# Fitting a minibinder to a GFA family protein

How can a small helical protein hold a surface where aromatic and aliphatic side chains lie among charged groups and exposed backbone? It has to cover the nonpolar parts without stranding the polar ones. Here the target is a GFA family protein from an unclassified Phylobacterium-like source, annotated as Phenylobacterium, possibly a single domain of it, and the minibinder has 85 residues.

Target sequence: MVRAACHCGAVRITLEPAPAWVLDCNCSICRRYGVLWAYRSDPIGKTELSVELVQGEDAVEAYIWGNRWIGFWRCKACGCVTHHTALDQPSTIRAVNARMFVNFDPASVILHRSDNAHTGAFWTRPDAPIRKGGQPPMDPPRPDDWR

Starting binder: GKELTLEDMREFTKNSGRDETIRFIRKNARKYKKEIKELLKELKEELEEKKKKGELSEEDEELLIYVLFMLDHGDPGDFYDDDDQ

The two are predicted to dock like this:
Amino acid sequence: MVRAACHCGAVRITLEPAPAWVLDCNCSICRRYGVLWAYRSDPIGKTELSVELVQGEDAVEAYIWGNRWIGFWRCKACGCVTHHTALDQPSTIRAVNARMFVNFDPASVILHRSDNAHTGAFWTRPDAPIRKGGQPPMDPPRPDDWR
Amino acid sequence: GKELTLEDMREFTKNSGRDETIRFIRKNARKYKKEIKELLKELKEELEEKKKKGELSEEDEELLIYVLFMLDHGDPGDFYDDDDQ
């Protein structure tokens, strides 16, 4: 059983079994959070995790952006981003921030990367080697240079 | 015109590869949320049937991954796209 907690301990999540991989998404919000996502389900059917918010239902708040399909949840006290959900299913954890794991090293599993900043494509597959290389270049400056 | 129907979307994706399909979905996900959700459900069903038959190509597998994540999680969209708030 993997345990995840925010820094102050108000938000606590369990995952069973341990995730087989984590996702490094390069979209503008995920790269700013510095998050690695451990997903409840493997879409190709490799694993299905039992993911439970065991503490902190009233201790979290969501950030919603872009096409507004996702709620990104964070601890109201310490600010740690702990998990995300589909916006229309806020009580069902879809992914846990693996940097919150207290008893499991996310570096011990496969790292997948997705290019949500540009194409939406995955750069690796569950059964393929992880691609070497950095993040895609940032987009050119726009009229609003701070986004 | 400017309005897309679900049938227009079906025609586009029928004639498109994975990358073009993903870009199309991402571009239209906010404005046509209902239609895009239905399209994603149809693609999911089609691709899962191929998976059951052992007929998923590598490209189809990557598209299925995208479709499943979009249905379950969405994506935030491109920062550069028009926001119909």

All structures and changes in binding come from a computational model judging predicted interfaces, and none is measured. Each variant is built on the baseline, the best design so far, and compared with it.

## Helix 4 and the loop that follows

The first replacement is P76H. In the loop after binder helix 4, P76 rests on target C27 and shares a backbone hydrogen bond with target N67. Relative to the baseline, P76H makes the predicted interaction neither stronger nor weaker, and it is not kept. The histidine reaches target C25, C27, C30, W37, I70 and N116 and hydrogen bonds to Y39 and H84. These gains may only offset the loss of the N67 bond and of proline's rigidity.

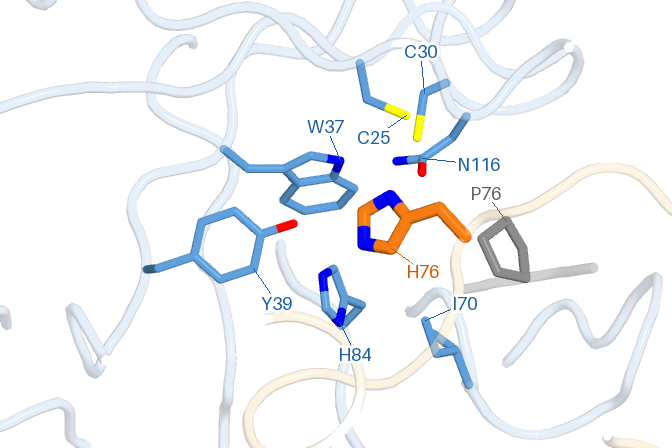
P76H near target C25, C30, W37, Y39 and H84, with the old binder overlaid on the new pose, the old side chain gray, the new one orange and target residues blue. Only one of the repeated predictions is pictured each time, with dashes for its possible hydrogen bonds; the discussion ignores those that don't recur across predictions.

H73N changes a helix 4 residue that lies against target Y39. For the binder carrying it, the modelled association is favored over the baseline, so N73 is carried forward. Asparagine still touches Y39. Binder Y66 now meets target G120, and binder P76 meets target N116 while losing its bond to N67. The smaller side chain may let the helix settle more comfortably, although its own contacts do not explain the gain.

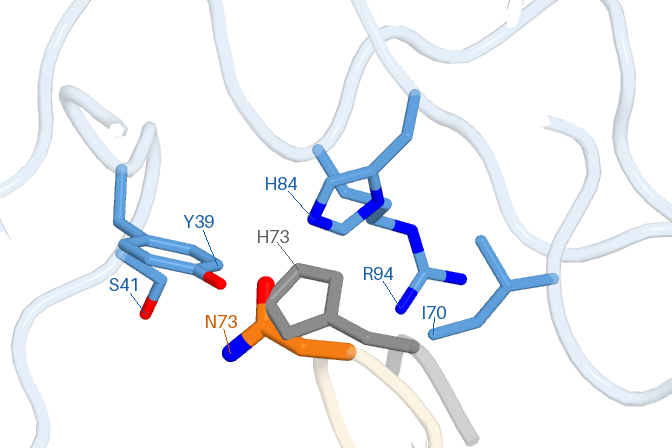
H73N beside target Y39, S41, H84 and R94.

## Helices 2 and 4 against the target

R26K alters an arginine in helix 2 that hydrogen bonds to the backbone of target N116 and H118 and leans on N116 and G120. Per the model, it probably lowers affinity, and R26 stays. Lysine keeps the packing but neither bond. The binder shifts, gaining hydrogen bonds to target S41 and N116 elsewhere but breaking the salt bridge from its K37 to target D88. Positive charge alone seems insufficient: arginine's broad guanidinium group can span backbone carbonyls more readily than a single amine can.

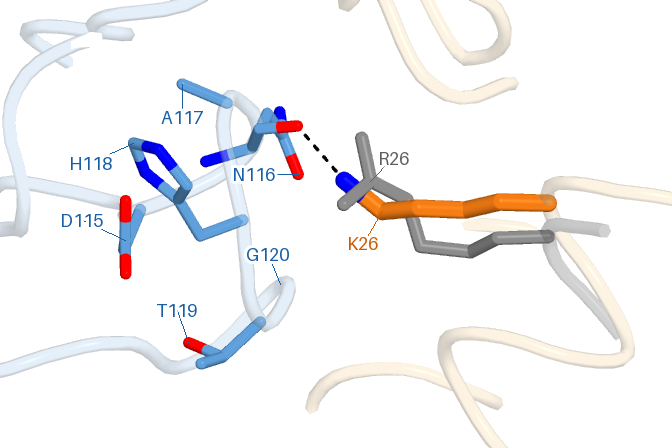
R26K beside the target loop from N116 to G120.

The next variant pairs D72N with D83E. In helix 4, D72 hydrogen bonds to target S41 and, through its backbone, to target R94, while D83 in the tail only grazes target P140. This variant's predicted affinity is seemingly much lower than the baseline's, and both replacements are dropped. The binder moves, N72 just brushes target S41, P43 and R94, and E83 finds no lasting partner. Losing the bonds at 72 is a plausible cause, but the two effects cannot be separated.

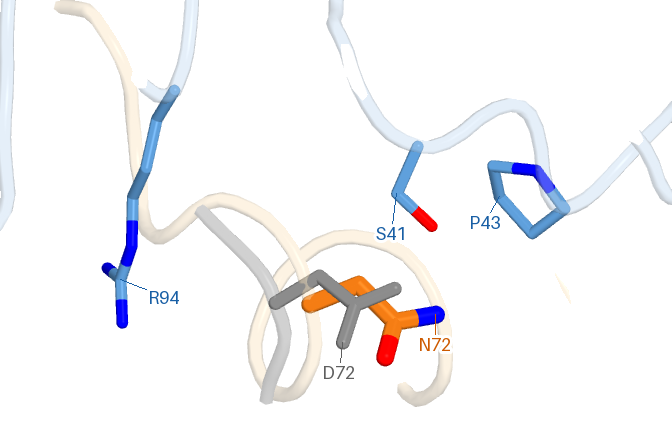
D72N with target S41, P43 and R94.

F69I replaces a helix 4 ring that spreads across target W21, L23, Y39, P43 and F122. Relative to the baseline, it makes the computed interaction weaker, so F69 remains. Isoleucine reaches only P43 and F122. It is hydrophobic too, but probably too short to cover this broad, partly aromatic patch.

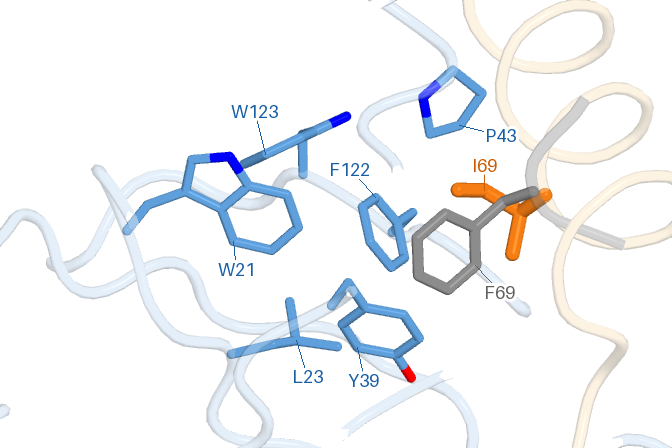
F69I among target W21, L23, Y39, P43 and F122.

## Around target N67 and W69

R30S and K33L arrive together. R30, in binder helix 2, touches target N67, hydrogen bonds to the backbone of G66 and sits near the like charge of R68. K33, in binder helix 3, lies on target W69. With both replacements, the predicted association is favored over the baseline, and this variant becomes the new baseline.

S30 still touches N67, and L33 still covers W69. In the binder's loop, D75 gains a hydrogen bond to target N67, while P76 regains its backbone bond there and meets target I29. Binder A29 and I36 give up contacts with W69. Serine may relieve repulsion, and leucine may suit the indole better than a charged chain does, but this variant cannot divide the credit.

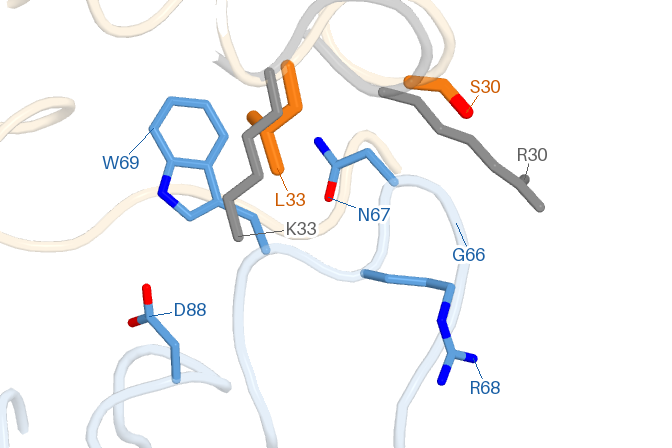
R30S and K33L with target G66, N67, R68 and W69.

## The binder's loop and the face of helix 4

P76H is now made on this baseline, where the proline nestles against target I29, I70 and F72 and bonds to the N67 backbone. Per the model, it probably lowers affinity sharply, and it is discarded. Histidine touches target C25, C27 and I70 and hydrogen bonds to Y39, but binder D75 loses its backbone bond to N67 and binder D78 lets go of target I29. The same replacement was neutral earlier, which suggests that proline matters more once the loop is closely seated.

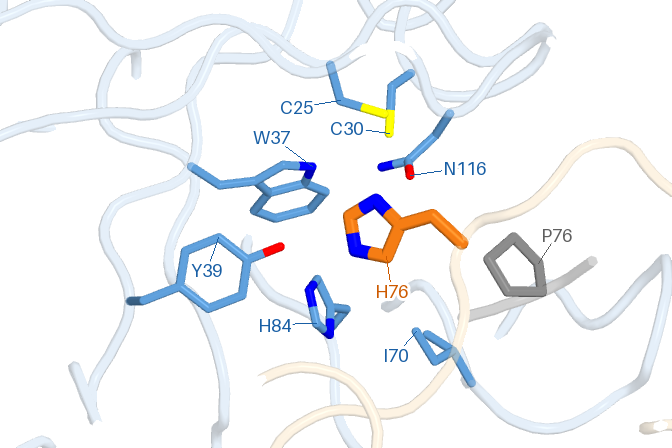
P76H with target C25, C30, W37, Y39 and I70.

Another variant combines I65E and F79H. In helix 4, I65 contacts target I44 and F122. In the tail, F79 lies on target A117 and bonds through its backbone to R147. The computed affinity appears much lower than the baseline's, and neither replacement is kept. E65 retains I44 and forms a salt bridge with target R125, while H79 moves to target S28 and W65. The pose changes and binder D75 loses its bonds to target N67. A displaced tail may be responsible, though this pair alone cannot show it.

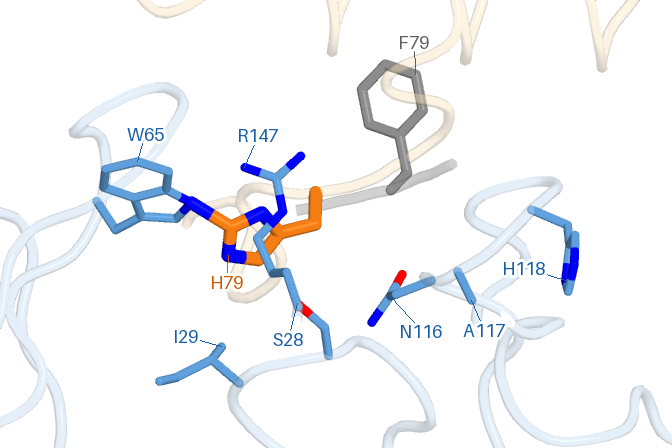
F79H with target S28, W65, A117 and R147.

I65E is next paired with D19V, which changes a helix 2 residue with no consistent target contact. I65 again starts against target I44 and F122. Relative to the baseline, the pair leaves the predicted interaction about as strong, and the baseline stands. V19 also makes no lasting contact, E65 keeps only I44, and binder D82 gains a salt bridge with target R142. Neither replaced side chain seems essential.

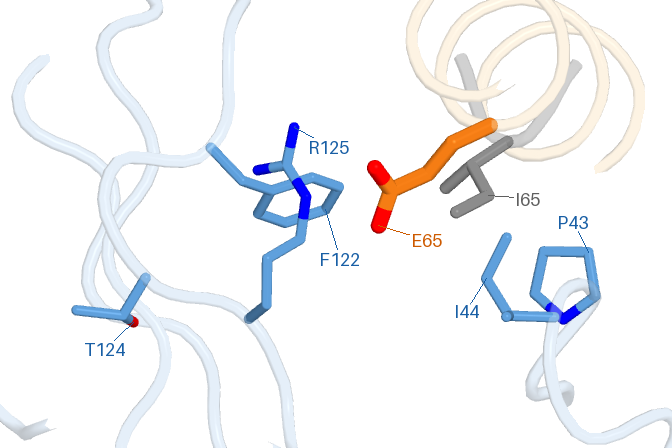
I65E near target P43, I44, F122 and R125.

## Helix 3, helix 4 and the adjoining loop

L33K restores lysine where leucine covers target W69, leaving binder S30 in place. For this binder, the modelled association is strongly disfavored relative to the baseline, so L33 stays. Lysine still touches W69, and binder A29 and I36 recover their contacts with it. However, the binder shifts, and its D75 and P76 lose bonds to target N67. Leucine therefore matters, at least alongside S30, perhaps by seating helix 3 so that the loop can dock.

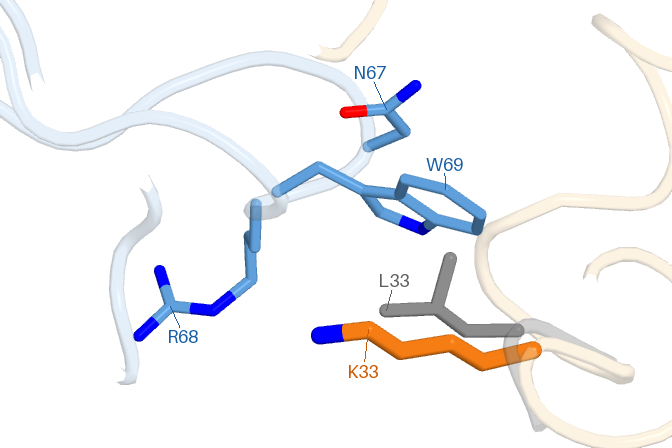
L33K beside target N67, R68 and W69.

I65E alone replaces the isoleucine lying on target I44 and F122. Per the model, it probably does not alter affinity, and it is not adopted. Glutamate keeps I44, and binder D72 gains a hydrogen bond to target S41. The contact between position 65 and F122 appears dispensable, which points to F79H as the likely liability in the earlier pair.

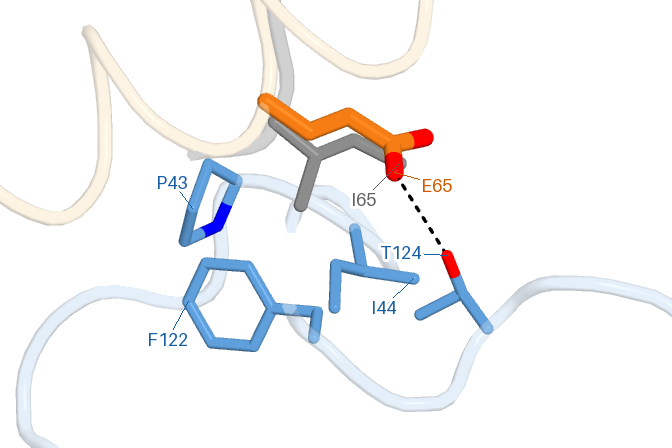
I65E with target P43, I44, F122 and T124.

D75F changes the loop aspartate that hydrogen bonds to target N67 through both backbone and side chain. Its predicted affinity is seemingly far below the baseline's, and D75 is retained. The ring lands on target W69, but both bonds vanish. Binder M70 leaves W69, and binder P76 loses target I29 and its own bond to N67. New aromatic packing apparently cannot repay the loss of this polar network.

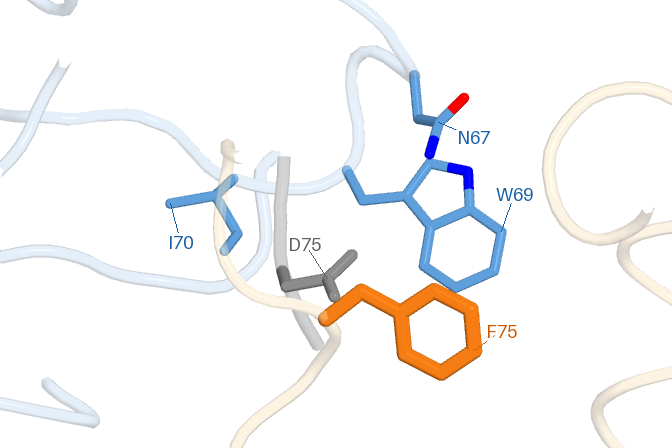
D75F among target N67, W69 and I70.

## Facing target Y39, F122 and W69

F69Q replaces the binder ring that, in this baseline, touches target Y39 and F122. It makes the computed interaction much weaker than the baseline's and is set aside. Glutamine holds only F122, and binder S30 and D75 lose contacts with target N67. A flexible amide is probably a poor substitute for a flat nonpolar surface between aromatic residues.

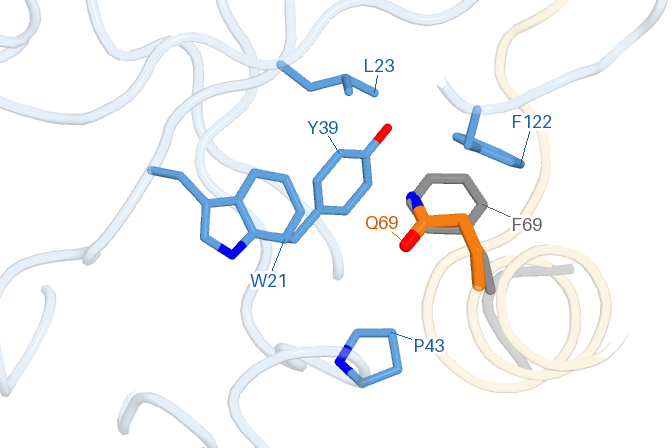
F69Q with target L23, Y39, P43 and F122.

F69I is also made on this baseline, replacing the same ring against target Y39 and F122. The predicted association is strongly disfavored, and phenylalanine stays. No reliable pose emerges, so the new contacts cannot be interpreted, but the direction agrees with the earlier isoleucine variant.

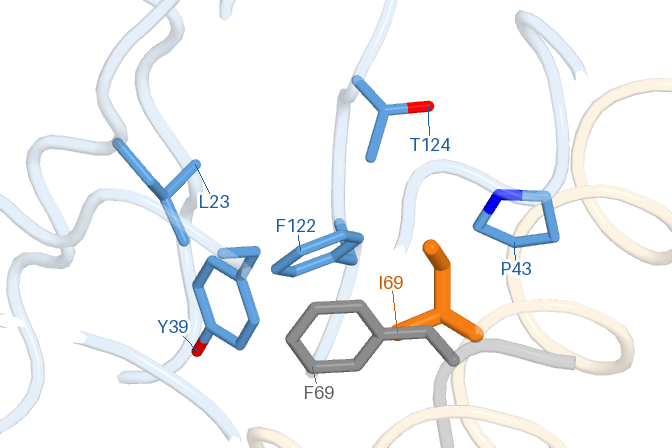
F69I with target L23, Y39, P43 and F122.

F69N puts a short amide in place of the ring contacting target Y39 and F122. Per the model, it probably lowers affinity greatly, and it is not kept. Asparagine touches only F122, and binder D75 loses a hydrogen bond to target N67. Isoleucine, glutamine and asparagine all fall short of Y39 wherever a pose can be read, suggesting that the ring's size and shape both count.

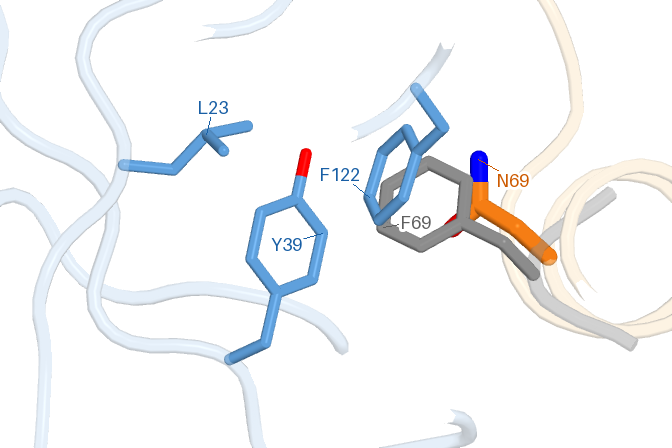
F69N with target L23, Y39 and F122.

N73W enlarges the helix 4 residue resting on target Y39. Its modelled affinity appears much lower than the baseline's, so N73 remains. Tryptophan adds contacts with target R94 and F122, including a backbone bond to R94. Yet the binder shifts, its K37 leaves target W69, and its D75 loses the bonds to target N67. Since asparagine also outdoes histidine here, bulk probably pushes the rest of the interface out of register.

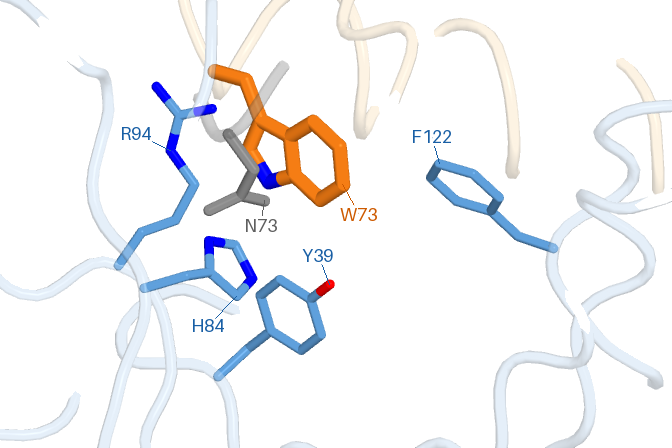
N73W among target Y39, H84, R94 and F122.

L33K is then combined with D72A. Binder L33 covers target W69, and binder D72 bonds through its backbone to target R94. Relative to the baseline, the pair makes the predicted interaction much weaker and is dropped. K33 stays on W69 and forms a salt bridge with target D88, while A72 touches target P43. The pose moves, and binder D75 again loses target N67. L33K is very costly by itself, so the effect of D72A remains unknown.

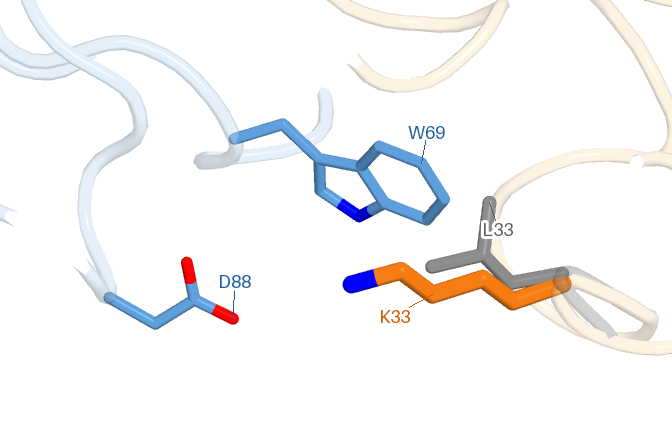
L33K with target W69 and D88, the old binder overlaid on the new pose.

## The interface as a whole

The best design carries H73N, R30S and K33L. It is predicted to bind far better than the starting design, with a confidently modelled interface.

Final binder: GKELTLEDMREFTKNSGRDETIRFIRKNASKYLKEIKELLKELKEELEEKKKKGELSEEDEELLIYVLFMLDNGDPGDFYDDDDQ

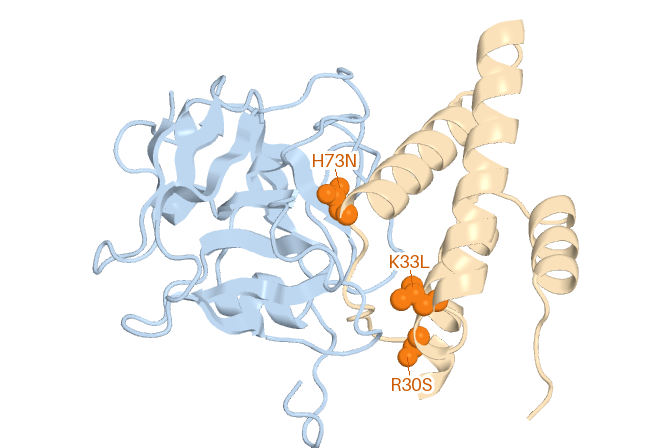
The final complex, with the target pale blue, the binder pale orange and the side chains that differ from the start as orange spheres.

The predictions favor a binder with phenylalanine at 69 spanning target Y39 and F122, a compact asparagine at 73 against Y39, and leucine at 33 on target W69, accompanied by serine at 30. They favor arginine at 26 for the backbone of target N116 and H118. In the binder's loop, they favor aspartate at 75 bonded to target N67 and proline at 76 against target I29, I70 and F72. Binder D72 and F79 are worth keeping on less direct evidence, while 19 and 65 tolerate the replacements tried.

The changes to avoid are smaller or polar side chains at 69, lysine at 26 or 33, and bulky rings at 73, 75 or 76. Above all, the predictions favor keeping the binder's loop seated on target N67, since many of the costliest variants gain a local contact while losing that hold.